# Designing a minibinder for PqqD

The target is coenzyme PQQ synthesis protein D (PqqD) from Clostridia.

Target sequence: MKYTILPGIVRTEVCGETMLVACGSARGKAPYARMLNETAAFLWKQLELGRDEAAIIAALTEEYGIDEQTARAAYSSFAQKLKESGYLLEE

Starting binder: SDEEKKKILKKYIEKQIIKTIKKMLKAFKNGNDKGAKKSIKKFVSLLAEFYDEFIAKKSNKEFQEELEKLLKKLPESEKKEFVKLLKKYFNEI

The predicted pose of the binder on its target:
């Protein structure tokens, strides 16, 4: 399963917290904004880099010292939530 | 000139962003949850407009820097409360 970021979703930080904002073509298509916790922000940055699922899972295991099954579950949950919010497009 | 008009519009939008944050904080303090929700939605709309008009075609780093400069106009206590309300109204993932 591969996801791309909906065009116009912009990541920014507000007082040290990560926020996604629907800008440009995303305005009116996706919810106005969503807050991301630290792990979700890390995953979003991987998607911005264009990494595939295998690379993202590997990055999670390295960054957080978790096993592959735990990393895969975390990524799947993150991706499903953002797809349901309209922020990710499924190819 | 077009450059002067853009500077005036940018300053106006920046002022509206700060005003909207303060309005949201006041509404929440007064127990006006509907007013707080309306203000935070307006804040995001203003932020998206600021990005589209003045940041697009620039880097996300420039967007972050401009926003940080703007938010420095708020005391630290107001910034902390604002973030709590952002998390409250825009569920964290």
């Amino acid at each position: 399963m591969k996801y791309t970021i909906l065009p116009g979703i912009v990541r920014t930080e507000v007082c040290g917290e990560t926020m996604l904002v629907a800008c440009g073509s995303a305005r009116g298509k996706a919810p106005y904004a969503r807050m991301l916790n630290e792990t979700a922000a890390f995953l979003w940055k991987q998607l911005e880099l264009g990494r595939d699922e295998a690379a993202i899972i590997a990055a999670l295991t390295e960054e957080y010292g978790i096993d592959e099954q735990t990393a895969r579950a975390a990524y799947s949950s993150f991706a499903q939530k953002l797809k349901e919010s309209g922020y990710l497009l499924e190819e | 000139s077009d450059e002067e008009k853009k500077k005036i519009l940018k300053k106006y939008i920046e002022k509206q962003i700060i005003k909207t944050i303060k309005k949201m904080l006041k509404a929440f303090k007064n127990g006006n949850d509907k007013g707080a929700k309306k203000s935070i939605k307006k804040f995001v709309s203003l932020l998206a407009e600021f990005y589209d008009e003045f940041i697009a075609k620039k880097s996300n780093k420039e967007f972050q820097e401009e926003l940080e400069k703007l938010l420095k106009k708020l005391p630290e206590s107001e910034k902390k409360e604002f973030v709590k309300l952002l998390k409250k109204y825009f569920n964290e993932i």

All structures and binding outcomes here are computational predictions, and none was measured.

## Helix 2 and the opposing helices

Step 1 made L47I and A48G in binder helix 2, and predicted affinity fell far below that of the starting design, the first reference. I47 gained packing on target V21, but G48 gave up most of alanine's contact with target C23 and R27. Glycine may also have loosened the helix.

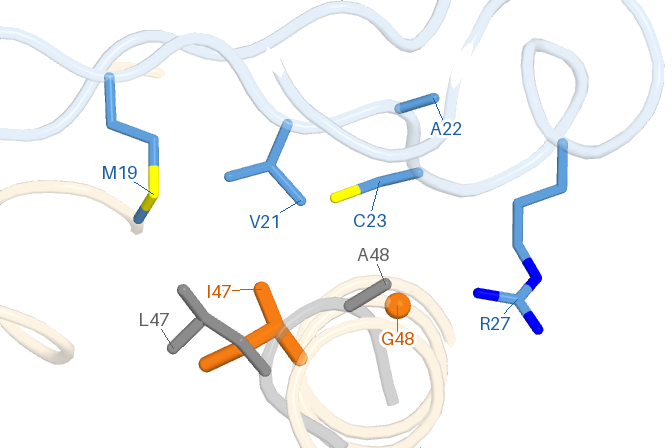
A48G and L47I near target V21, C23 and R27, with old side chains gray, new ones orange and target residues blue. Dashes in these pictures mark polar contacts in a single prediction; the text counts only contacts that most of the models share.

Step 2 combined L47I with N60V and K79R, and computed binding went down. I47 again reached target V21, V60 remained peripheral, and R79 lay against target C15 as lysine had. These contacts do not explain the decline.

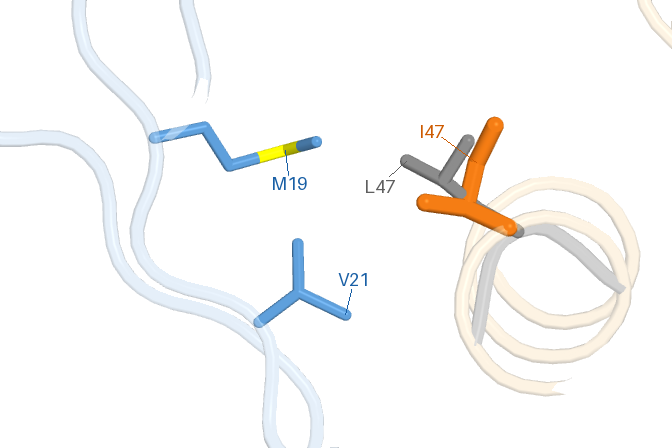
L47I beside target M19 and V21.

With D52E and L67F in step 3, predicted affinity fell. The longer E52 kept a hydrogen bond to the target's G24 backbone but lost the salt bridge to its R27. F67, in helix 3, added packing on target T12 and V14, though binder L86 lost contact with V14.

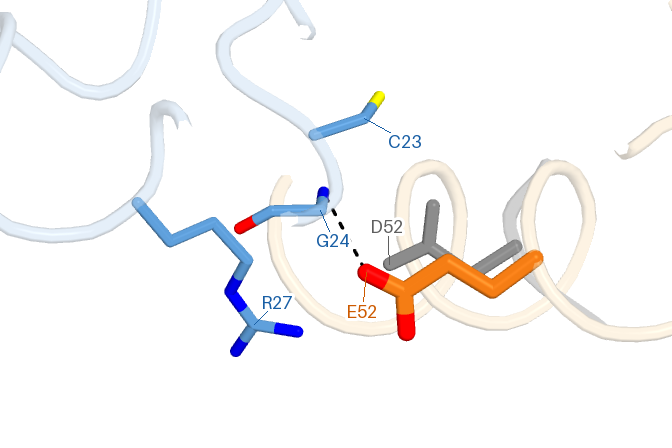
D52E beside target C23, G24 and R27.

Step 4 changed helix 4 with K79F, L86G and F90M, and computed binding dropped sharply. F79 and M90 both broadened their contacts, but G86 had no side chain to cover target V14 and M35. Losing that hydrophobic cover is a plausible cause.

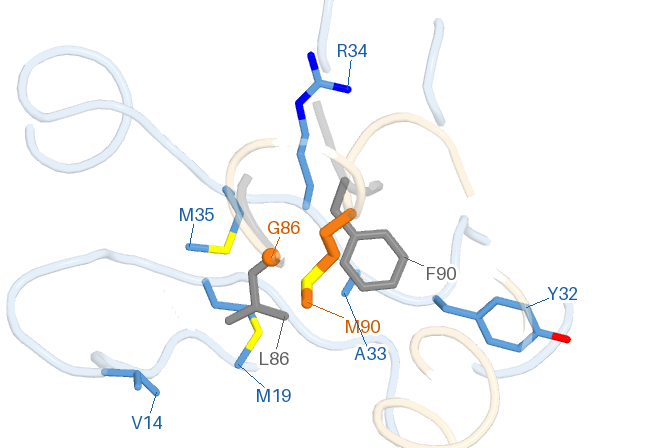
F90M and L86G near target V14, M19, A33 and M35.

In step 5, L47V and A48D scored below the reference in predicted binding. V47 packed on target V21, while D48 formed a salt bridge with target R27 and a hydrogen bond to the G24 backbone. Binder D52 lost its own bond to G24, suggesting that the two acids competed for one site.

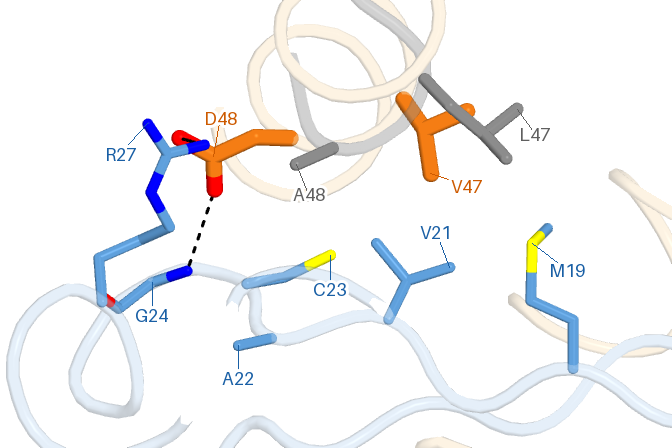
A48D and L47V near target V21, C23, G24 and R27.

Predicted affinity also fell in step 6, with D52N and L71A. Neutral N52 still bonded to the target's G24 backbone but could not pair charges with R27, and A71 lost leucine's light touch on target V14 and C15. Either loss could have mattered.

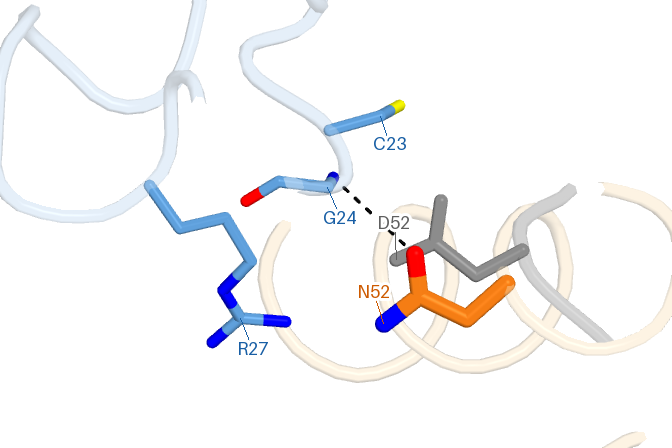
D52N beside target G24 and R27.

Step 7, V44P with F50L, left computed binding about level, and neither was kept. Proline covered target Y32 and A33 as valine had, and binder position 50 had no lasting target contact either way.

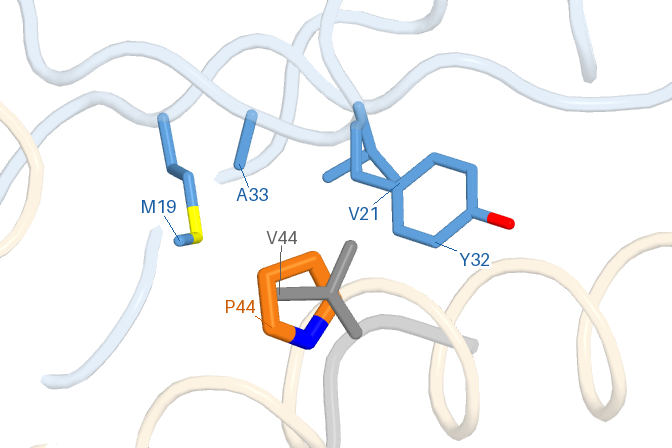
V44P beside target Y32 and A33.

## The C-terminal tail and helix 3

Step 8 introduced L47V, N91G and I93V, and predicted affinity held steady, so the reference stayed. V47 met target V21, and G91 formed a backbone hydrogen bond with target M35. V93 preserved the tail's bonds to target M35 and N37, while trading contact with target L82 for L36 and A40.

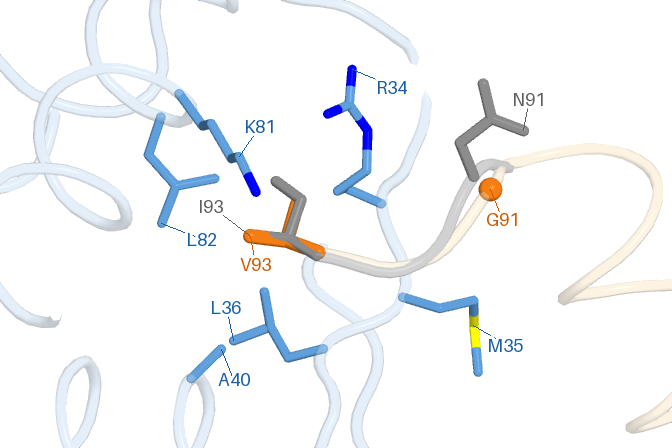
I93V and N91G near target M35, L36, A40 and L82.

F63L and L71V, in step 9, made little difference to computed binding and were set aside. L63 lost phenylalanine's packing on target V10 and T12, and V71 only grazed target C15. New contacts, including a hydrogen bond from binder Y51 to target T12, may have compensated.

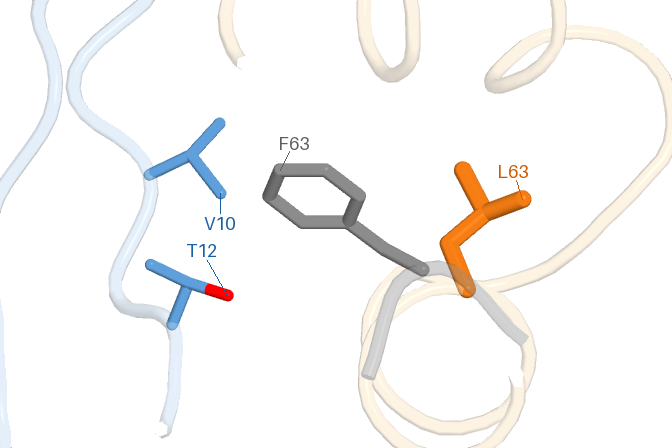
F63L beside target V10 and T12.

Step 10 made N91G and I93V alone, and predicted affinity rose, giving a new reference. G91 bonded to the target's M35 backbone, while V93 kept the tail's other backbone bonds and packed on target L36, K81 and L82. Glycine's flexibility may help the tail lie along the target strand, although the two substitutions were never separated. Step 8 differed only by L47V, which evidently cancelled the gain.

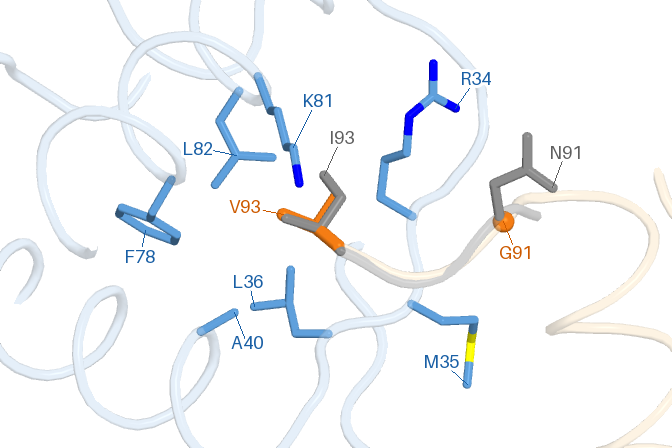
I93V and N91G near target M35, L36, K81 and L82.

In step 11, L47F, K87L and E92R sent computed binding down. F47 packed on target T12 and V21. R92 replaced a like-charge approach to target E17 with a salt bridge, but lost packing on target L36, and L87 gave up lysine's salt bridge to E17. The charge pair had therefore only moved.

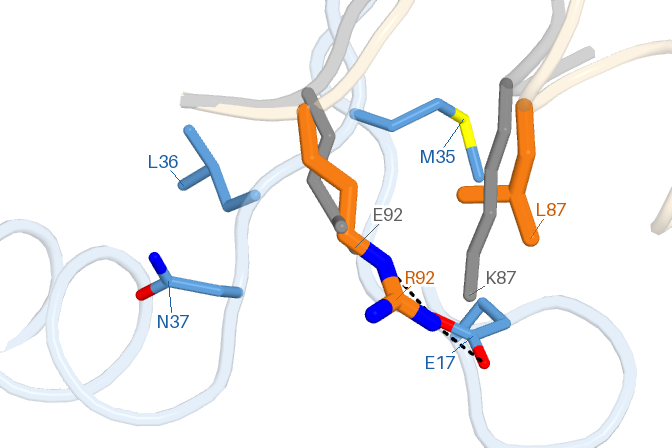
E92R and K87L near target E17, M35, L36 and N37.

Step 12 brought Y51R, F63Q and E92D, and predicted affinity fell steeply. R51 still lay on target V10 and C23, but Q63 lost the aromatic packing on target V10 and T12. The shorter D92 no longer rested on target M35, L36 and N37. Thinner packing in two places may explain the size of the fall.

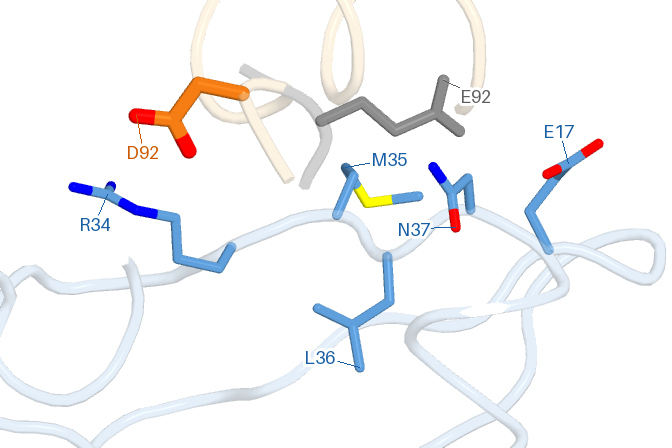
E92D near target E17, M35, L36 and N37.

## Around the target's V10 to R27 segment

Step 13's S45D, A48G and L67F scored below the reference in computed binding. D45 gained a salt bridge to target R27 while binder D52 lost its own, and G48 again drew away from target C23 and R27. F67 packed on target T12, V14 and M19, apparently without making up the difference.

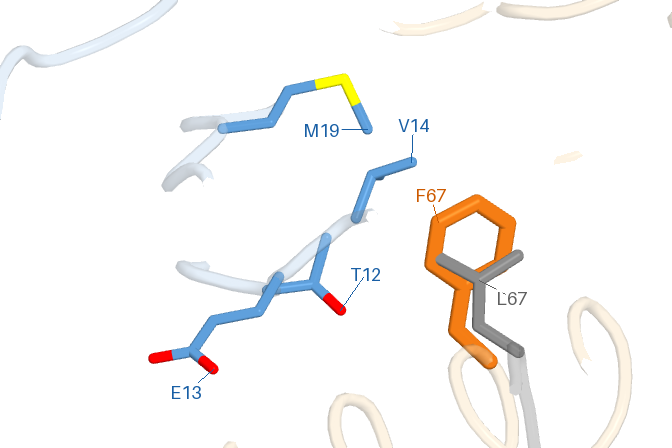
L67F beside target T12, V14 and M19.

After K41E and Y51F in step 14, predicted affinity fell. E41 still touched target Y32, and F51 still covered target V10 and C23. The contacts leave open whether the reversed charge or the missing hydroxyl was responsible.

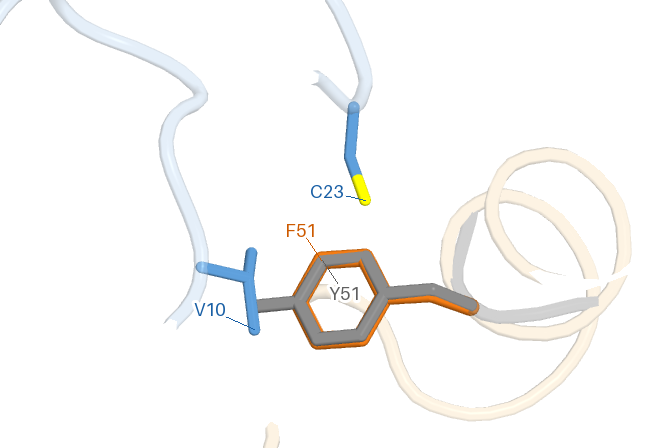
Y51F beside target V10 and C23.

Step 15 paired N60E with V83T, and computed binding barely moved, so neither was adopted. E60 sat near the like-charged target E48. T83 kept valine's contact with target E17 but lost V14 and C15, while binder Q64 gained hydrogen bonds to target T12 and the E13 backbone, perhaps balancing this.

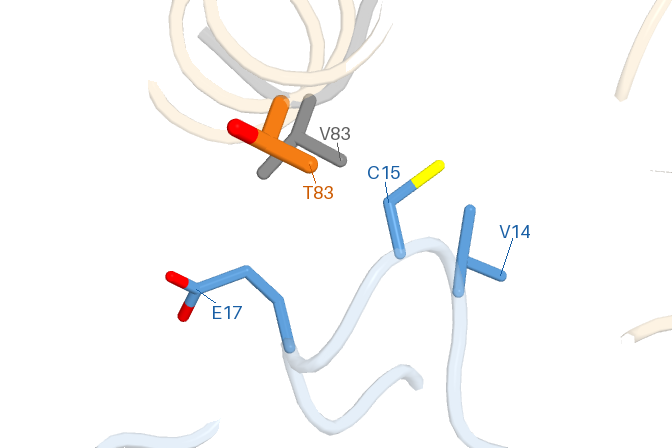
V83T beside target V14, C15 and E17.

Computed binding went down in step 16, with Y51F, F63I and L71Q. F51 retained its packing, I63 lost target V10 and T12, and Q71 gained hydrogen bonds to the target backbone at E13 and C15. Position 63 had lost that packing without net cost in step 9, so suspicion also falls on Y51F, shared with step 14.

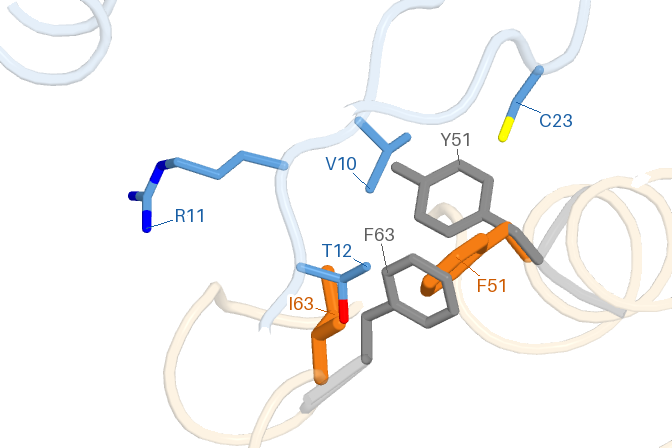
Y51F and F63I near target V10, T12 and C23.

In step 17, K41I, D52E and V83T raised predicted affinity and became the reference. I41 offered target Y32 a fully hydrophobic neighbor, and T83 packed on target C15 and E17. E52 kept both the bond to the target's G24 backbone and, unlike in step 3, the R27 salt bridge. It also packed on target C23, while binder A48 lost its packing there. No substitution can be credited alone.

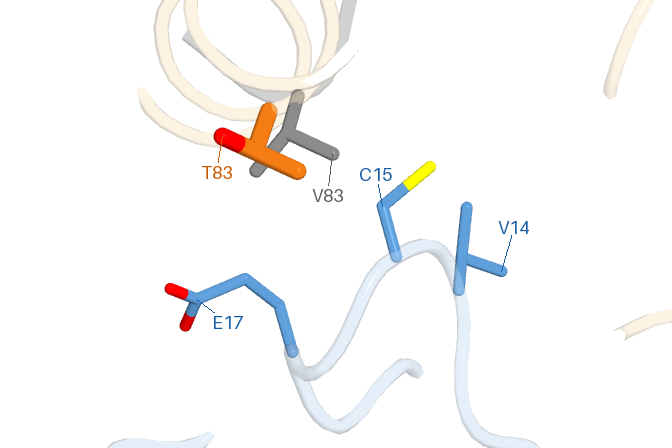
V83T beside target V14, C15 and E17.

## Helix 4 and the V14, M19 and M35 patch

Step 18 tried S45G, L86N and E92R, and computed binding went down a long way. G45 only brushed target R27, and R92 paired with target E17 but lost packing on L36 and N37. Polar N86 held only target M35, abandoning V14 and M19, a poor match for this nonpolar patch.

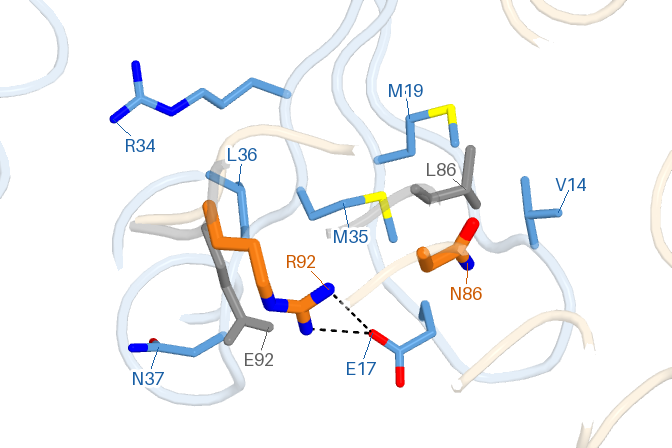
E92R and L86N near target V14, E17, M19, M35, L36 and N37.

With L71F and L86I in step 19, predicted affinity fell far below the reference. F71 packed on target V14 and C15 as leucine had, but I86 retained only target M35. Isoleucine branches closer to the backbone, so leucine's shape seems to matter as well as its hydrophobicity.

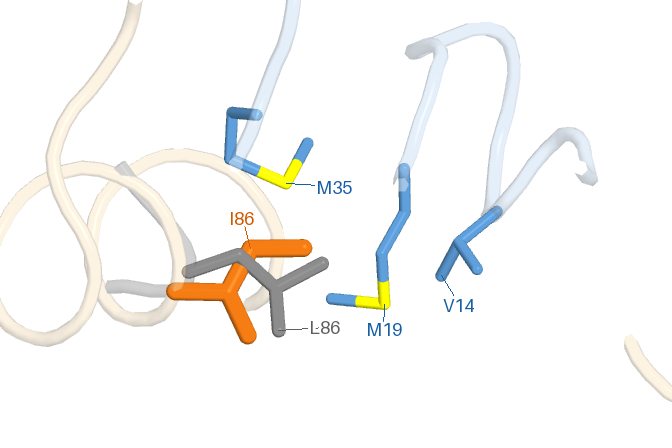
L86I beside target V14, M19 and M35.

## What PqqD wants from a binder

The best design came from step 17. It carried K41I, D52E, V83T, N91G and I93V, had a confidently modelled interface, and scored far above the start in predicted binding.

Final binder: SDEEKKKILKKYIEKQIIKTIKKMLKAFKNGNDKGAKKSIIKFVSLLAEFYEEFIAKKSNKEFQEELEKLLKKLPESEKKEFTKLLKKYFGEV

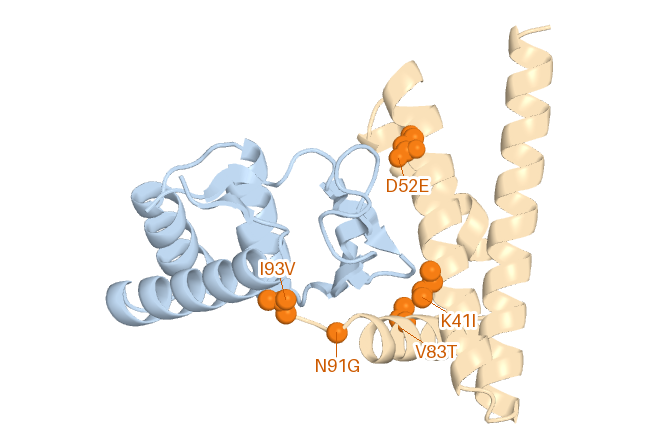
The final complex, with the target pale blue, the binder pale orange and side chains that differ from the start as orange spheres.

The predictions favor leucine at binder position 86, spanning target V14, M19 and M35, with binder F43, F82 and F90 extending the hydrophobic cover. Every design replacing L86 fell sharply, though each carried other substitutions. They also favor a tail that hydrogen-bonds to target M35 and N37, with G91, a glutamate at 92 long enough to pack there, and a compact hydrophobic V93. Binder K87 supplies the positive partner for target E17.

On helix 2, the predictions favor an acid at 52 that reaches both target R27 and the G24 backbone, tyrosine at 51 over target V10 and C23, and nonpolar residues at 41 and 44 against target Y32. They argue against glycine at 48, extra acids competing for target R27, and replacing binder L47. An added contact often came with another lost, so each substitution should be judged across the whole interface.